Reading a nanobody interface on a phosphonate transporter

An arginine stands on one strand of our target, a phosphonate transporter from Pseudomonadota. Its side chain offers two kinds of surface: a hydrocarbon stem to lean against and a charged tip that donates hydrogen bonds. Our binder is a nanobody.

Target sequence: MSDVERDALPFGIVGFPADTTVQVYNATEARLSGLDRASVMGVPFFEAVAQCMNNFMVAQRFEEEPEIDDIVPYVLTLRMRPTKVRLRLLASPETARRYVLIER

Starting nanobody: QVQLQESGGGLVQPGGSLRLSCAASGDISSSIFKGWYRQSPGKQRELVATIFIGGNTSHVYSVKGRFTISRENAKNAWYLQMNSLKPEDTGVYYCHALDDDGYLSWGQGTQVTVSS

Backbone model:
């Protein structure tokens, strides 16, 4: 089974270290966002992929809070298509990679 | 990549209990989330319960108060305690985990059947 086939979770997964360059981008998010994994992997997430989250409500929290587990109702405007979502922001001092889970 | 193995499924009467276990082949204590997924006959797959790295849990509404996810990081294992089982809980239960390398691992599935 390929990694794409194993990625059948009902939510998008985006993972990045402190510099925000995307290291994890699951098939669910690629399909629902309309952005290819190839165009997103290795790209600064908040600055270049998801500027709608580059603010105090999402991106700044990852800079300021070493531990996060919080659900934030949000409106994504990726590719100029507003979509109501629930974001789950995850960070822990036990792991270097932070995550945004996106439930539509 | 870690391999996952479920155990604890079976046939049980309505109102009964089962405890599912998932064992991982390696250390995934730093996994950002671990959980249980089920496939019921004639229904879409459903994420049942998740435990996050900090210990917070999430359960789908239909099982809240009846199912409890827990973990033993020292054993690379997590569990689903299923109480007050109903016929609609019948399905194949899969454990899953996202490790720190970004791989999503799945078990083979264990059958749970709730029937008189």
């Amino acid at each position: 089974m390929s990694d794409v086939e194993r990625d059948a979770l009902p939510f998008g997964i985006v993972g990045f270290p402190a510099d925000t360059t995307v290291q994890v981008y699951n098939a669910t998010e690629a399909r629902l966002s309309g952005l290819d994994r190839a165009s997103v992997m290795g790209v600064p997430f908040f600055e270049a992929v998801a500027q709608c989250m580059n603010n105090f409500m999402v991106a700044q929290r990852f800079e300021e809070e070493p531990e996060i587990d919080d659900i934030v109702p949000y409106v994504l405007t990726l590719r100029m298509r507003p979509t109501k979502v629930r974001l789950r922001l995850l960070a822990s001092p036990e792991t270097a990679r932070r995550y945004v889970l996106i439930e539509r | 990549q870690v391999q996952l193995q479920e155990s604890g499924g079976g046939l049980v009467q309505p109102g009964g209990s089962l405890r599912l276990s998932c064992a991982a082949s390696g250390d995934i204590s730093s996994s950002i989330f671990k959980g249980w997924y089920r496939q019921s006959p004639g229904k879409q797959r459903e994420l049942v319960a998740t435990i996050f790295i900090g210990g917070n849990t999430s359960h789908v509404y239909s099982v809240k108060g009846r199912f409890t996810i827990s973990r033993e990081n020292a054993k690379n294992a997590w569990y689903l305690q299923m109480n007050s089982l109903k016929p609609e809980d019948t399905g194949v239960y899969y454990c899953h985990a996202l490790d720190d390398d970004g791989y999503l691992s799945w078990g083979q599935g264990t059958q749970v059947t709730v029937s008189s």

All structures and binding effects here are computed, not measured, and may be mistaken. Numbering runs sequentially along each chain, without an antibody scheme.

The arginine is target Arg88. At the start, binder Phe52 in the CDR2 loop lies against it and target Leu90, while binder Phe33 in CDR1 covers target Leu9, Phe11, Ile13 and Leu101. Each new design is compared with the working design, the best so far.

What does p.His96Trp do in CDR3? Prediction: affinity decreases. The histidine has no lasting contact with the target, whereas tryptophan reaches target Leu9. But the nanobody shifts, separating its Ile32 from target Leu90 and its Ile53 from target Ser92. The new contact apparently does not repay that displacement, and His96 stays.

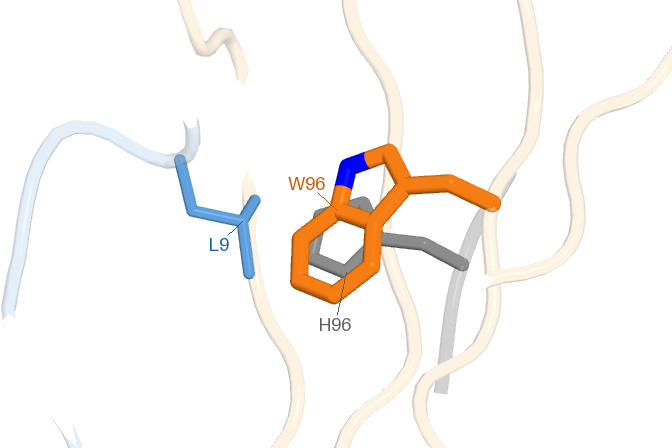
The p.His96Trp edit beside target Leu9, with the old side chain gray, the new one orange and target residues blue, as in all close-ups. These views use one predicted model apiece and draw its polar contacts as dashes; the discussion ignores those that don't recur across predictions.

What follows from adding a hydroxyl in CDR2 with p.Phe52Tyr? Prediction: the edit is expected to make a stronger binder. Tyrosine keeps the ring's contacts with target Arg88 and Leu90, hydrogen-bonds to Arg88 and also touches target Leu101. Nearby, binder Ile53 reaches Leu90, and the backbones of binder Gly54 and Gly55 bond to target Asp69, although binder Trp106 loses target Arg6. A ring with a polar tip seems to suit both halves of the arginine. This becomes the working design.

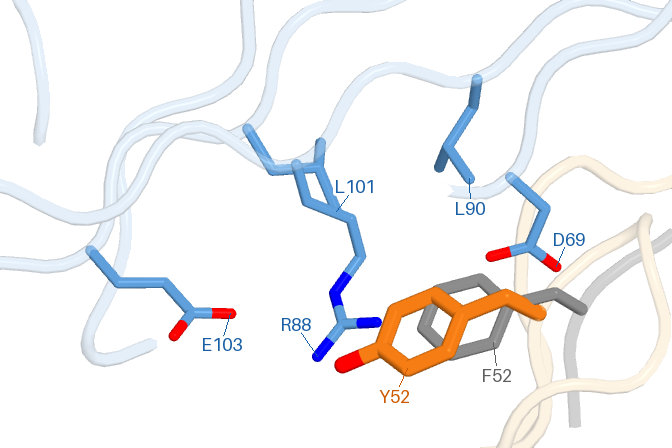
The p.Phe52Tyr edit among target Asp69, Arg88, Leu90 and Leu101.

How does p.Tyr52Phe/p.Gly54Arg fare in the same loop? Prediction: affinity falls steeply. Binder Arg54 forms a salt bridge with target Glu67, and the binder's framework picks up target Met1. However, position 52 loses its bond to target Arg88, and binder positions 54 to 56 lose their backbone bonds to target Asp69. Removing the hydroxyl probably contributes, but the arginine's share is unknown. Neither edit is kept.

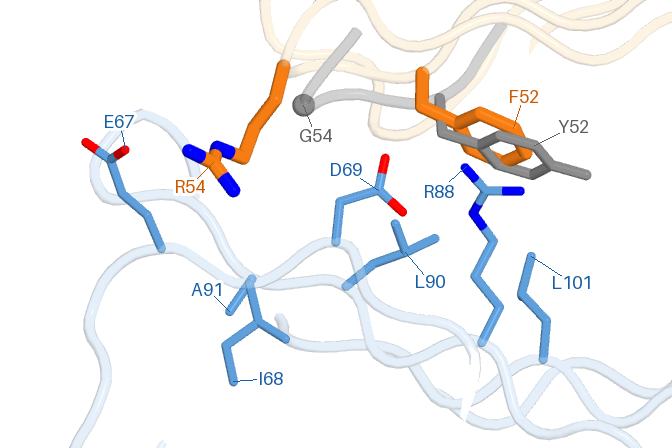
The p.Tyr52Phe/p.Gly54Arg edits with target Glu67, Asp69, Arg88 and Leu90.

Does p.Asp101Ser in CDR3 matter? Prediction: affinity is essentially unchanged. Both residues bond to target Arg97 through their backbone, which may explain why the side chain makes so little difference. The working design keeps its aspartate.

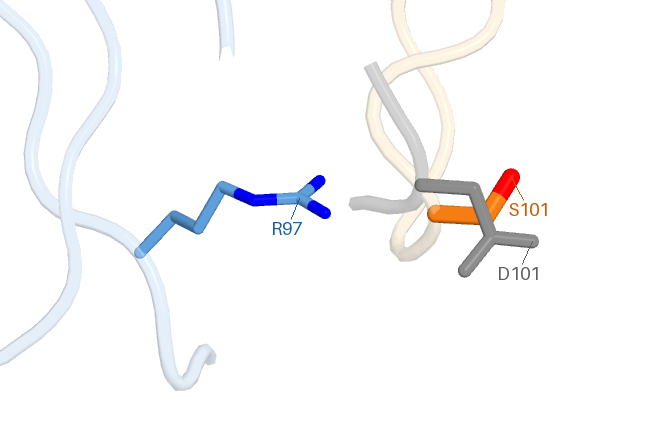
The p.Asp101Ser edit beside target Arg97.

What about p.Asn56Ser/p.Leu104Ile, in CDR2 and CDR3? Prediction: the pair stabilizes the complex. The shorter serine still bonds to target Asp69 through both backbone and side chain, though it gives up asparagine's packing there and its bond to the aspartate's backbone. Isoleucine touches target Leu9 just as leucine does, and binder Asp101 loses its bond to target Arg97. These contacts do not explain the gain, and neither edit can claim it alone. Both enter the working design.

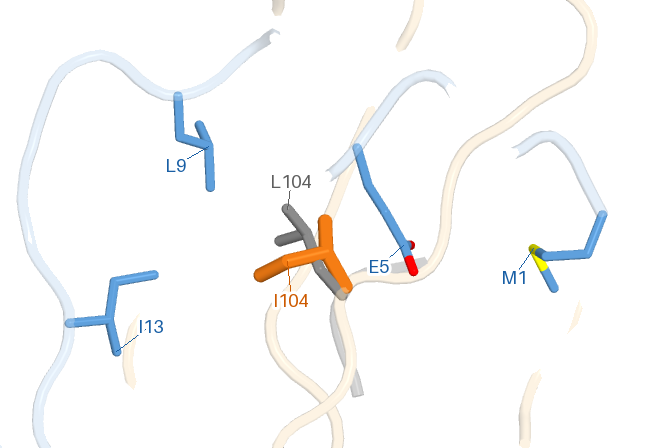
The p.Leu104Ile edit near target Leu9 and Ile13.

Where does p.Ile53Leu/p.Ser58Glu take CDR2? Prediction: this design is expected to be a much weaker binder. Leucine, like isoleucine, touches target Ser92. Binder Ser58 only grazes target Arg88, while glutamate forms salt bridges with it and target Arg86, though close to the like charge of target Glu103. Binder Ser56 gains a bond to Arg88, but it and Gly55 lose their backbone bonds to target Asp69. This design alone cannot tell us which edit is responsible, and both are dropped.

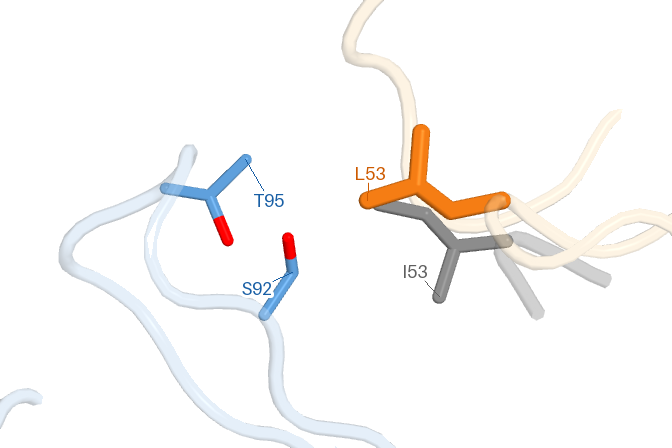
The p.Ile53Leu edit near target Ser92 and Thr95.

What happens with p.Tyr52Leu/p.Asp100Asn? Prediction: affinity falls. Leucine abandons the tyrosine's place at target Arg88, Leu90 and Leu101 and lies against target Glu67 and Asp69. In CDR3, Asn100 merely brushes target Arg97, to which the aspartate's backbone bonds. The nanobody shifts, and its Phe33 trades target Leu9, Phe11 and Ile13 for Leu90. Either edit could be loosening an anchor, and we keep neither.

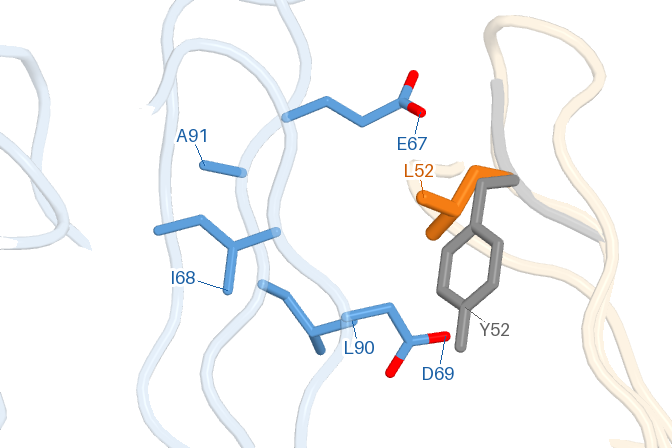
The p.Tyr52Leu edit near target Glu67, Asp69 and Leu90, with the old binder laid onto the new pose.

What does p.Ser58Glu do by itself? Prediction: affinity stays about level. The glutamate again bridges to target Arg86 and Arg88, where serine makes only glancing contact, and binder Ser30 reaches target Glu94. Perhaps the cost of pulling these charges out of water cancels their attraction. Ser58 remains.

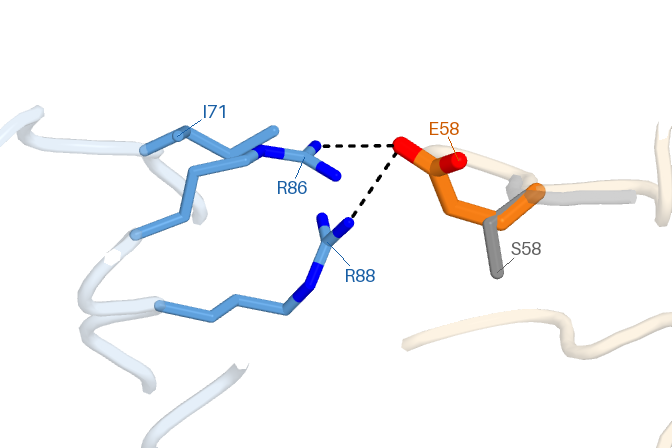
The p.Ser58Glu edit with target Arg86 and Arg88.

And p.Ile53Leu by itself? Prediction: the complex is strongly destabilized. The contact with target Ser92 survives and binder Ser56 gains a bond to target Arg88, but binder Gly54 and Gly55 release target Asp69, and binder Phe33 loses target Leu101. Isoleucine branches closer to the backbone than leucine, which may help hold CDR2 in shape. This edit is enough to account for the earlier loss alongside p.Ser58Glu, and Ile53 stays.

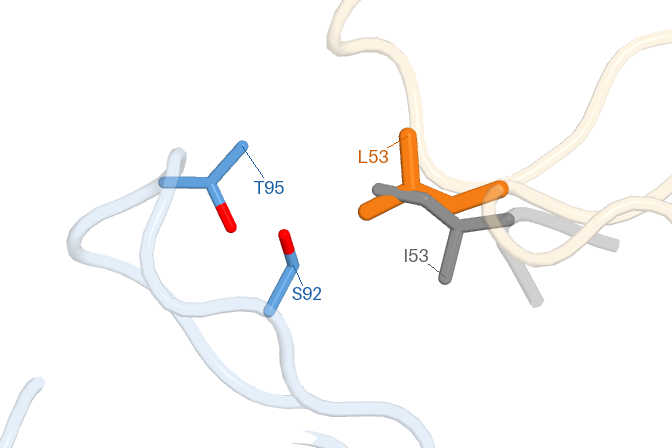
The p.Ile53Leu edit with target Ser92 and Thr95.

What comes of p.Ser29Pro/p.Lys34Gln in CDR1? Prediction: affinity rises. Neither position holds a lasting contact with the target, before or after. Elsewhere, binder Ile32 exchanges target Leu90 for Thr95, binder Asp100 also reaches Thr95, and binder Leu98 gains target Ile13. Proline may stiffen the loop, and glutamine removes a positive charge, but any such effect is indirect and the two cannot be separated. Both join the working design.

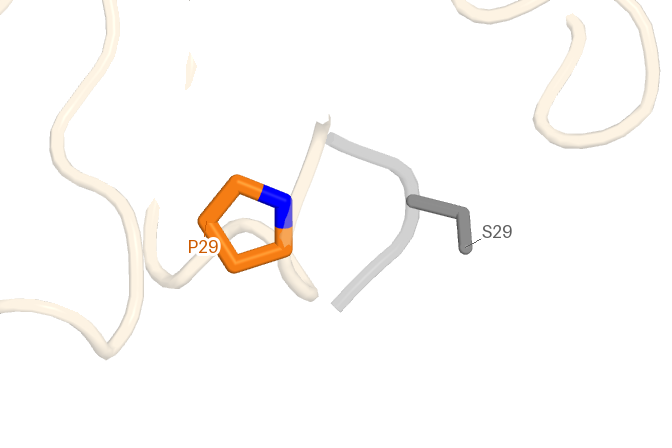
The p.Ser29Pro edit, with the old binder laid onto the new pose and no target residue near enough to draw.

How does CDR3 respond to p.Ile104Lys? Prediction: affinity drops sharply. The isoleucine now rests against target Asp7, so a lysine might seem a natural partner, yet no reliable binding arrangement emerges. Leucine and isoleucine at this position have both touched target Leu9, suggesting that it favors a hydrophobic side chain. Ile104 is retained.

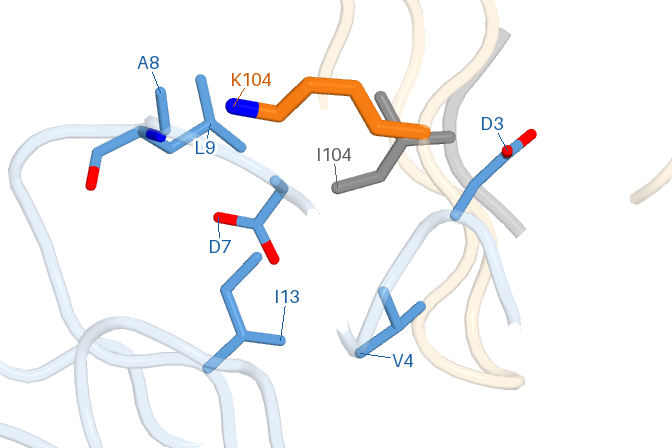
The p.Ile104Lys edit near target Asp7, Leu9 and Ile13, with the variant laid onto the earlier design's pose.

What is the effect of p.Tyr52Ile/p.Leu98Ile? Prediction: a far weaker binder is expected. Isoleucine at 52 cannot supply the tyrosine's hydrogen bond to target Arg88, and the second edit reshapes a CDR3 side chain lying against target Ile13 and Tyr99. The modelled complex is too uncertain to show new contacts or assign blame. Both edits are set aside.

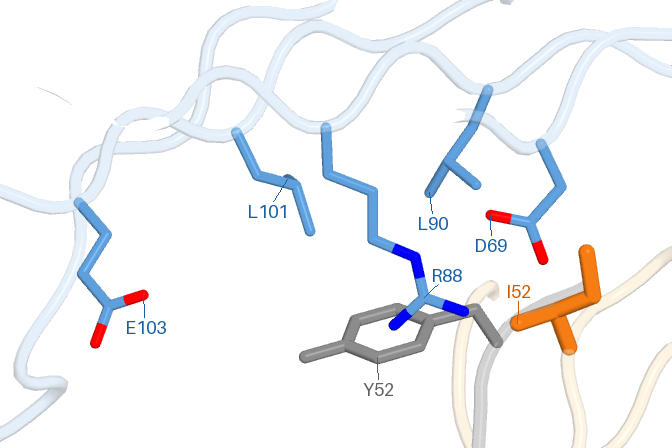
The p.Tyr52Ile edit with target Arg88, Leu90 and Leu101.

Suppose we put two rings into CDR2 with p.Ile53Phe/p.Gly54His? Prediction: affinity decreases greatly. In the working design, Ile53 touches target Leu90 and Ser92, and the Gly54 backbone bonds to target Asp69. The variant finds no dependable placement. Added bulk or lost glycine flexibility could distort the loop, but that is inference. The working design stands.

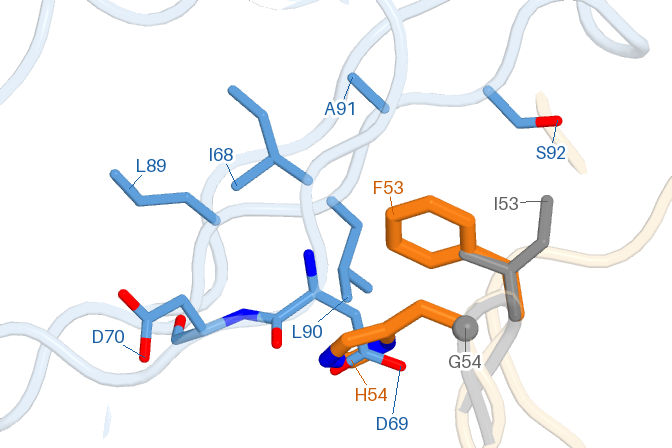
The p.Ile53Phe/p.Gly54His edits near target Asp69, Leu90 and Ser92, with the variant laid onto the earlier design's pose.

What does p.Leu98Phe/p.Asp100Ile do to CDR3? Prediction: the pair destabilizes the complex considerably. Phenylalanine keeps target Ile13 and Tyr99 and adds target Val4. Isoleucine keeps only target Thr95, giving up the aspartate's hydrogen bonds to target Ala96, Arg97 and Tyr99, while binder Ile32 loses Thr95. The missing polar network is a plausible cause, though neither edit is tested alone. Neither is carried forward.

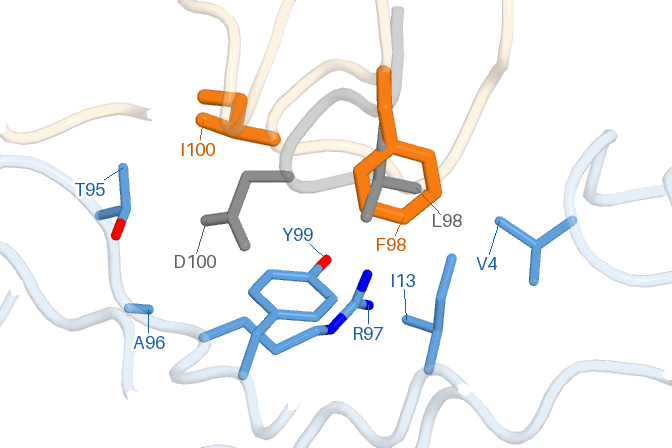
The p.Leu98Phe/p.Asp100Ile edits among target Val4, Ile13, Thr95, Arg97 and Tyr99.

How does p.Ile32Phe play out in CDR1? Prediction: affinity falls a long way. The ring keeps isoleucine's contacts with target Thr95 and Tyr99 and adds target Leu90 and Ala91. Yet binder Tyr52 loses its bond to target Arg88, binder Leu47 leaves target Phe11, and binder Asp100 leaves Thr95. The larger side chain appears to gain local contact by unseating other parts of the interface. Ile32 stays.

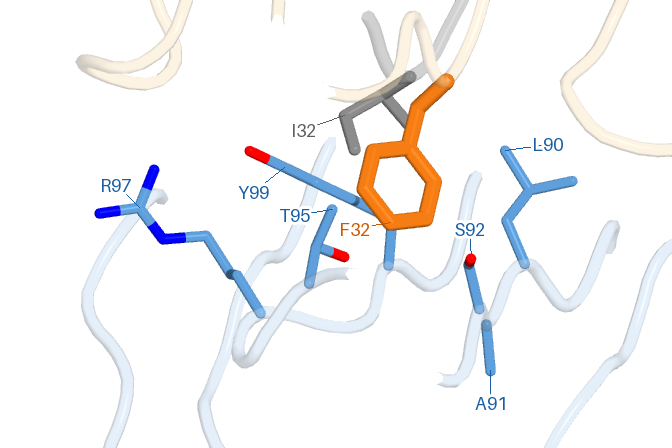
The p.Ile32Phe edit with target Leu90, Ala91, Thr95 and Tyr99.

What about a different aromatic in CDR2, p.Tyr52Trp? Prediction: the complex is markedly destabilized. The nanobody binds in another orientation, with tryptophan against target Leu90, Ala91 and Ser92 and away from target Arg88 and Leu101. The double ring probably cannot reproduce tyrosine's fit and hydrogen bond, so it is not adopted.

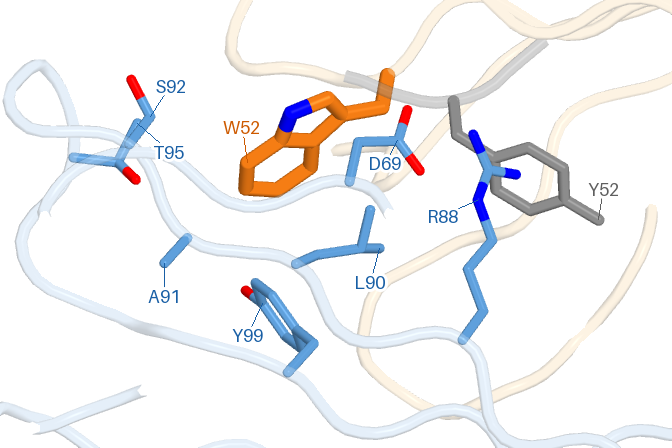
The p.Tyr52Trp edit near target Arg88, Leu90, Ala91 and Ser92.

What does a positive charge do there, as in p.Tyr52Lys? Prediction: affinity decreases sharply. Again the orientation changes. Lysine forms a salt bridge with target Glu67 and bonds to the backbones of target Ile68 and Ala91, leaving all of tyrosine's partners behind. An amine is a poor match for target Arg88, and the new bonds apparently cannot compensate. Tyrosine remains.

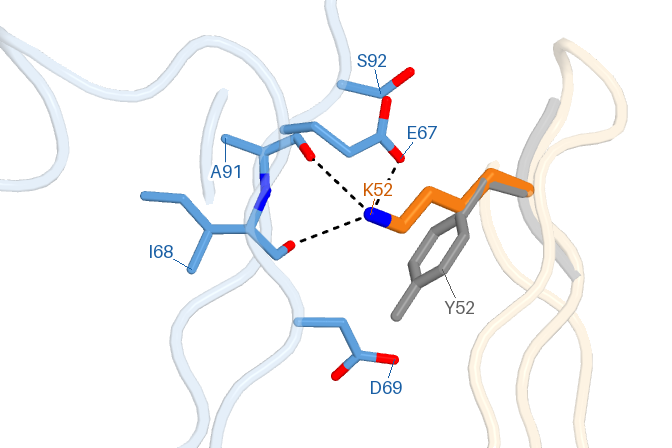
The p.Tyr52Lys edit near target Glu67, Ile68 and Ala91, with the old binder laid onto the new pose.

And if p.Tyr52Gly removes the side chain? Prediction: this is expected to be a much weaker binder. Glycine scarcely reaches target Asp69, Arg88 or Leu90. Binder Thr50 picks up a bond to Arg88, but binder Phe33 loses target Leu9 and Ile13, and binder Leu47 loses target Phe11. The tyrosine thus seems to help seat the nanobody well beyond its own contacts, and it stays.

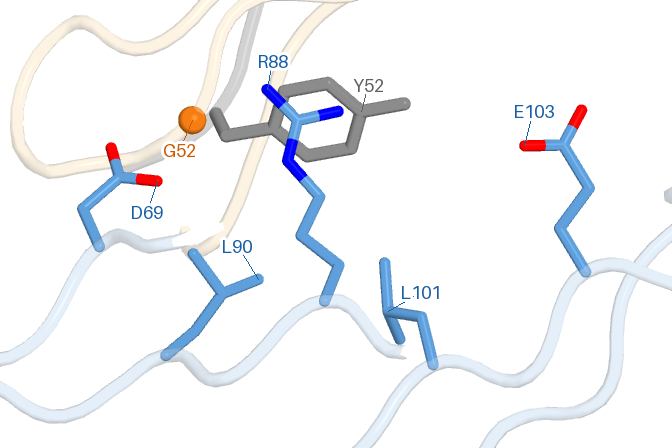
The p.Tyr52Gly edit with target Asp69, Arg88 and Leu90.

The best design overall carries p.Ser29Pro/p.Lys34Gln/p.Phe52Tyr/p.Asn56Ser/p.Leu104Ile. Its interface is modelled with confidence, and its predicted affinity is far above that of the starting nanobody.

Final nanobody: QVQLQESGGGLVQPGGSLRLSCAASGDIPSSIFQGWYRQSPGKQRELVATIYIGGSTSHVYSVKGRFTISRENAKNAWYLQMNSLKPEDTGVYYCHALDDDGYISWGQGTQVTVSS

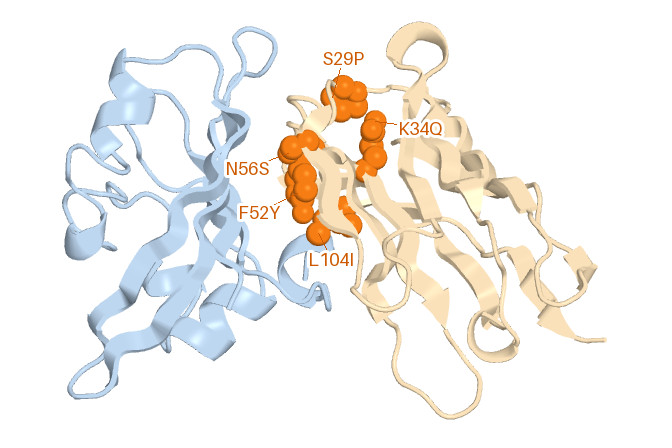
The whole final complex, with the target pale blue, the binder pale orange and the side chains that differ from the start as orange spheres.

So what does this target want from a binder? The predictions favor tyrosine at binder position 52, with its ring against target Leu90 and Leu101 and a hydrogen bond to target Arg88. They favor isoleucine at 53, followed by a compact Gly54, Gly55 and Ser56 whose backbones bond to target Asp69. The hydrophobic contact comes from binder Phe33 and Leu47 around target Phe11, Ile32 and Leu98 against target Tyr99, and Ile104 and Trp106 near target Asp7 and Leu9. Binder Asp100 supplies hydrogen bonds along target Ala96, Arg97 and Tyr99. Pro29 and Gln34 are favored as a pair, although neither makes steady contact.

The same predictions argue against replacing Tyr52, putting leucine at 53, adding bulk at 32 or 96, or placing lysine at 104. Designs that enlarge Gly54 or replace Leu98 or Asp100 also fare poorly, though always with a second edit present. New salt bridges bring no predicted gain in any design here, so the predictions favor preserving the fit of CDR2 and the hydrophobic patch over reaching for another charge.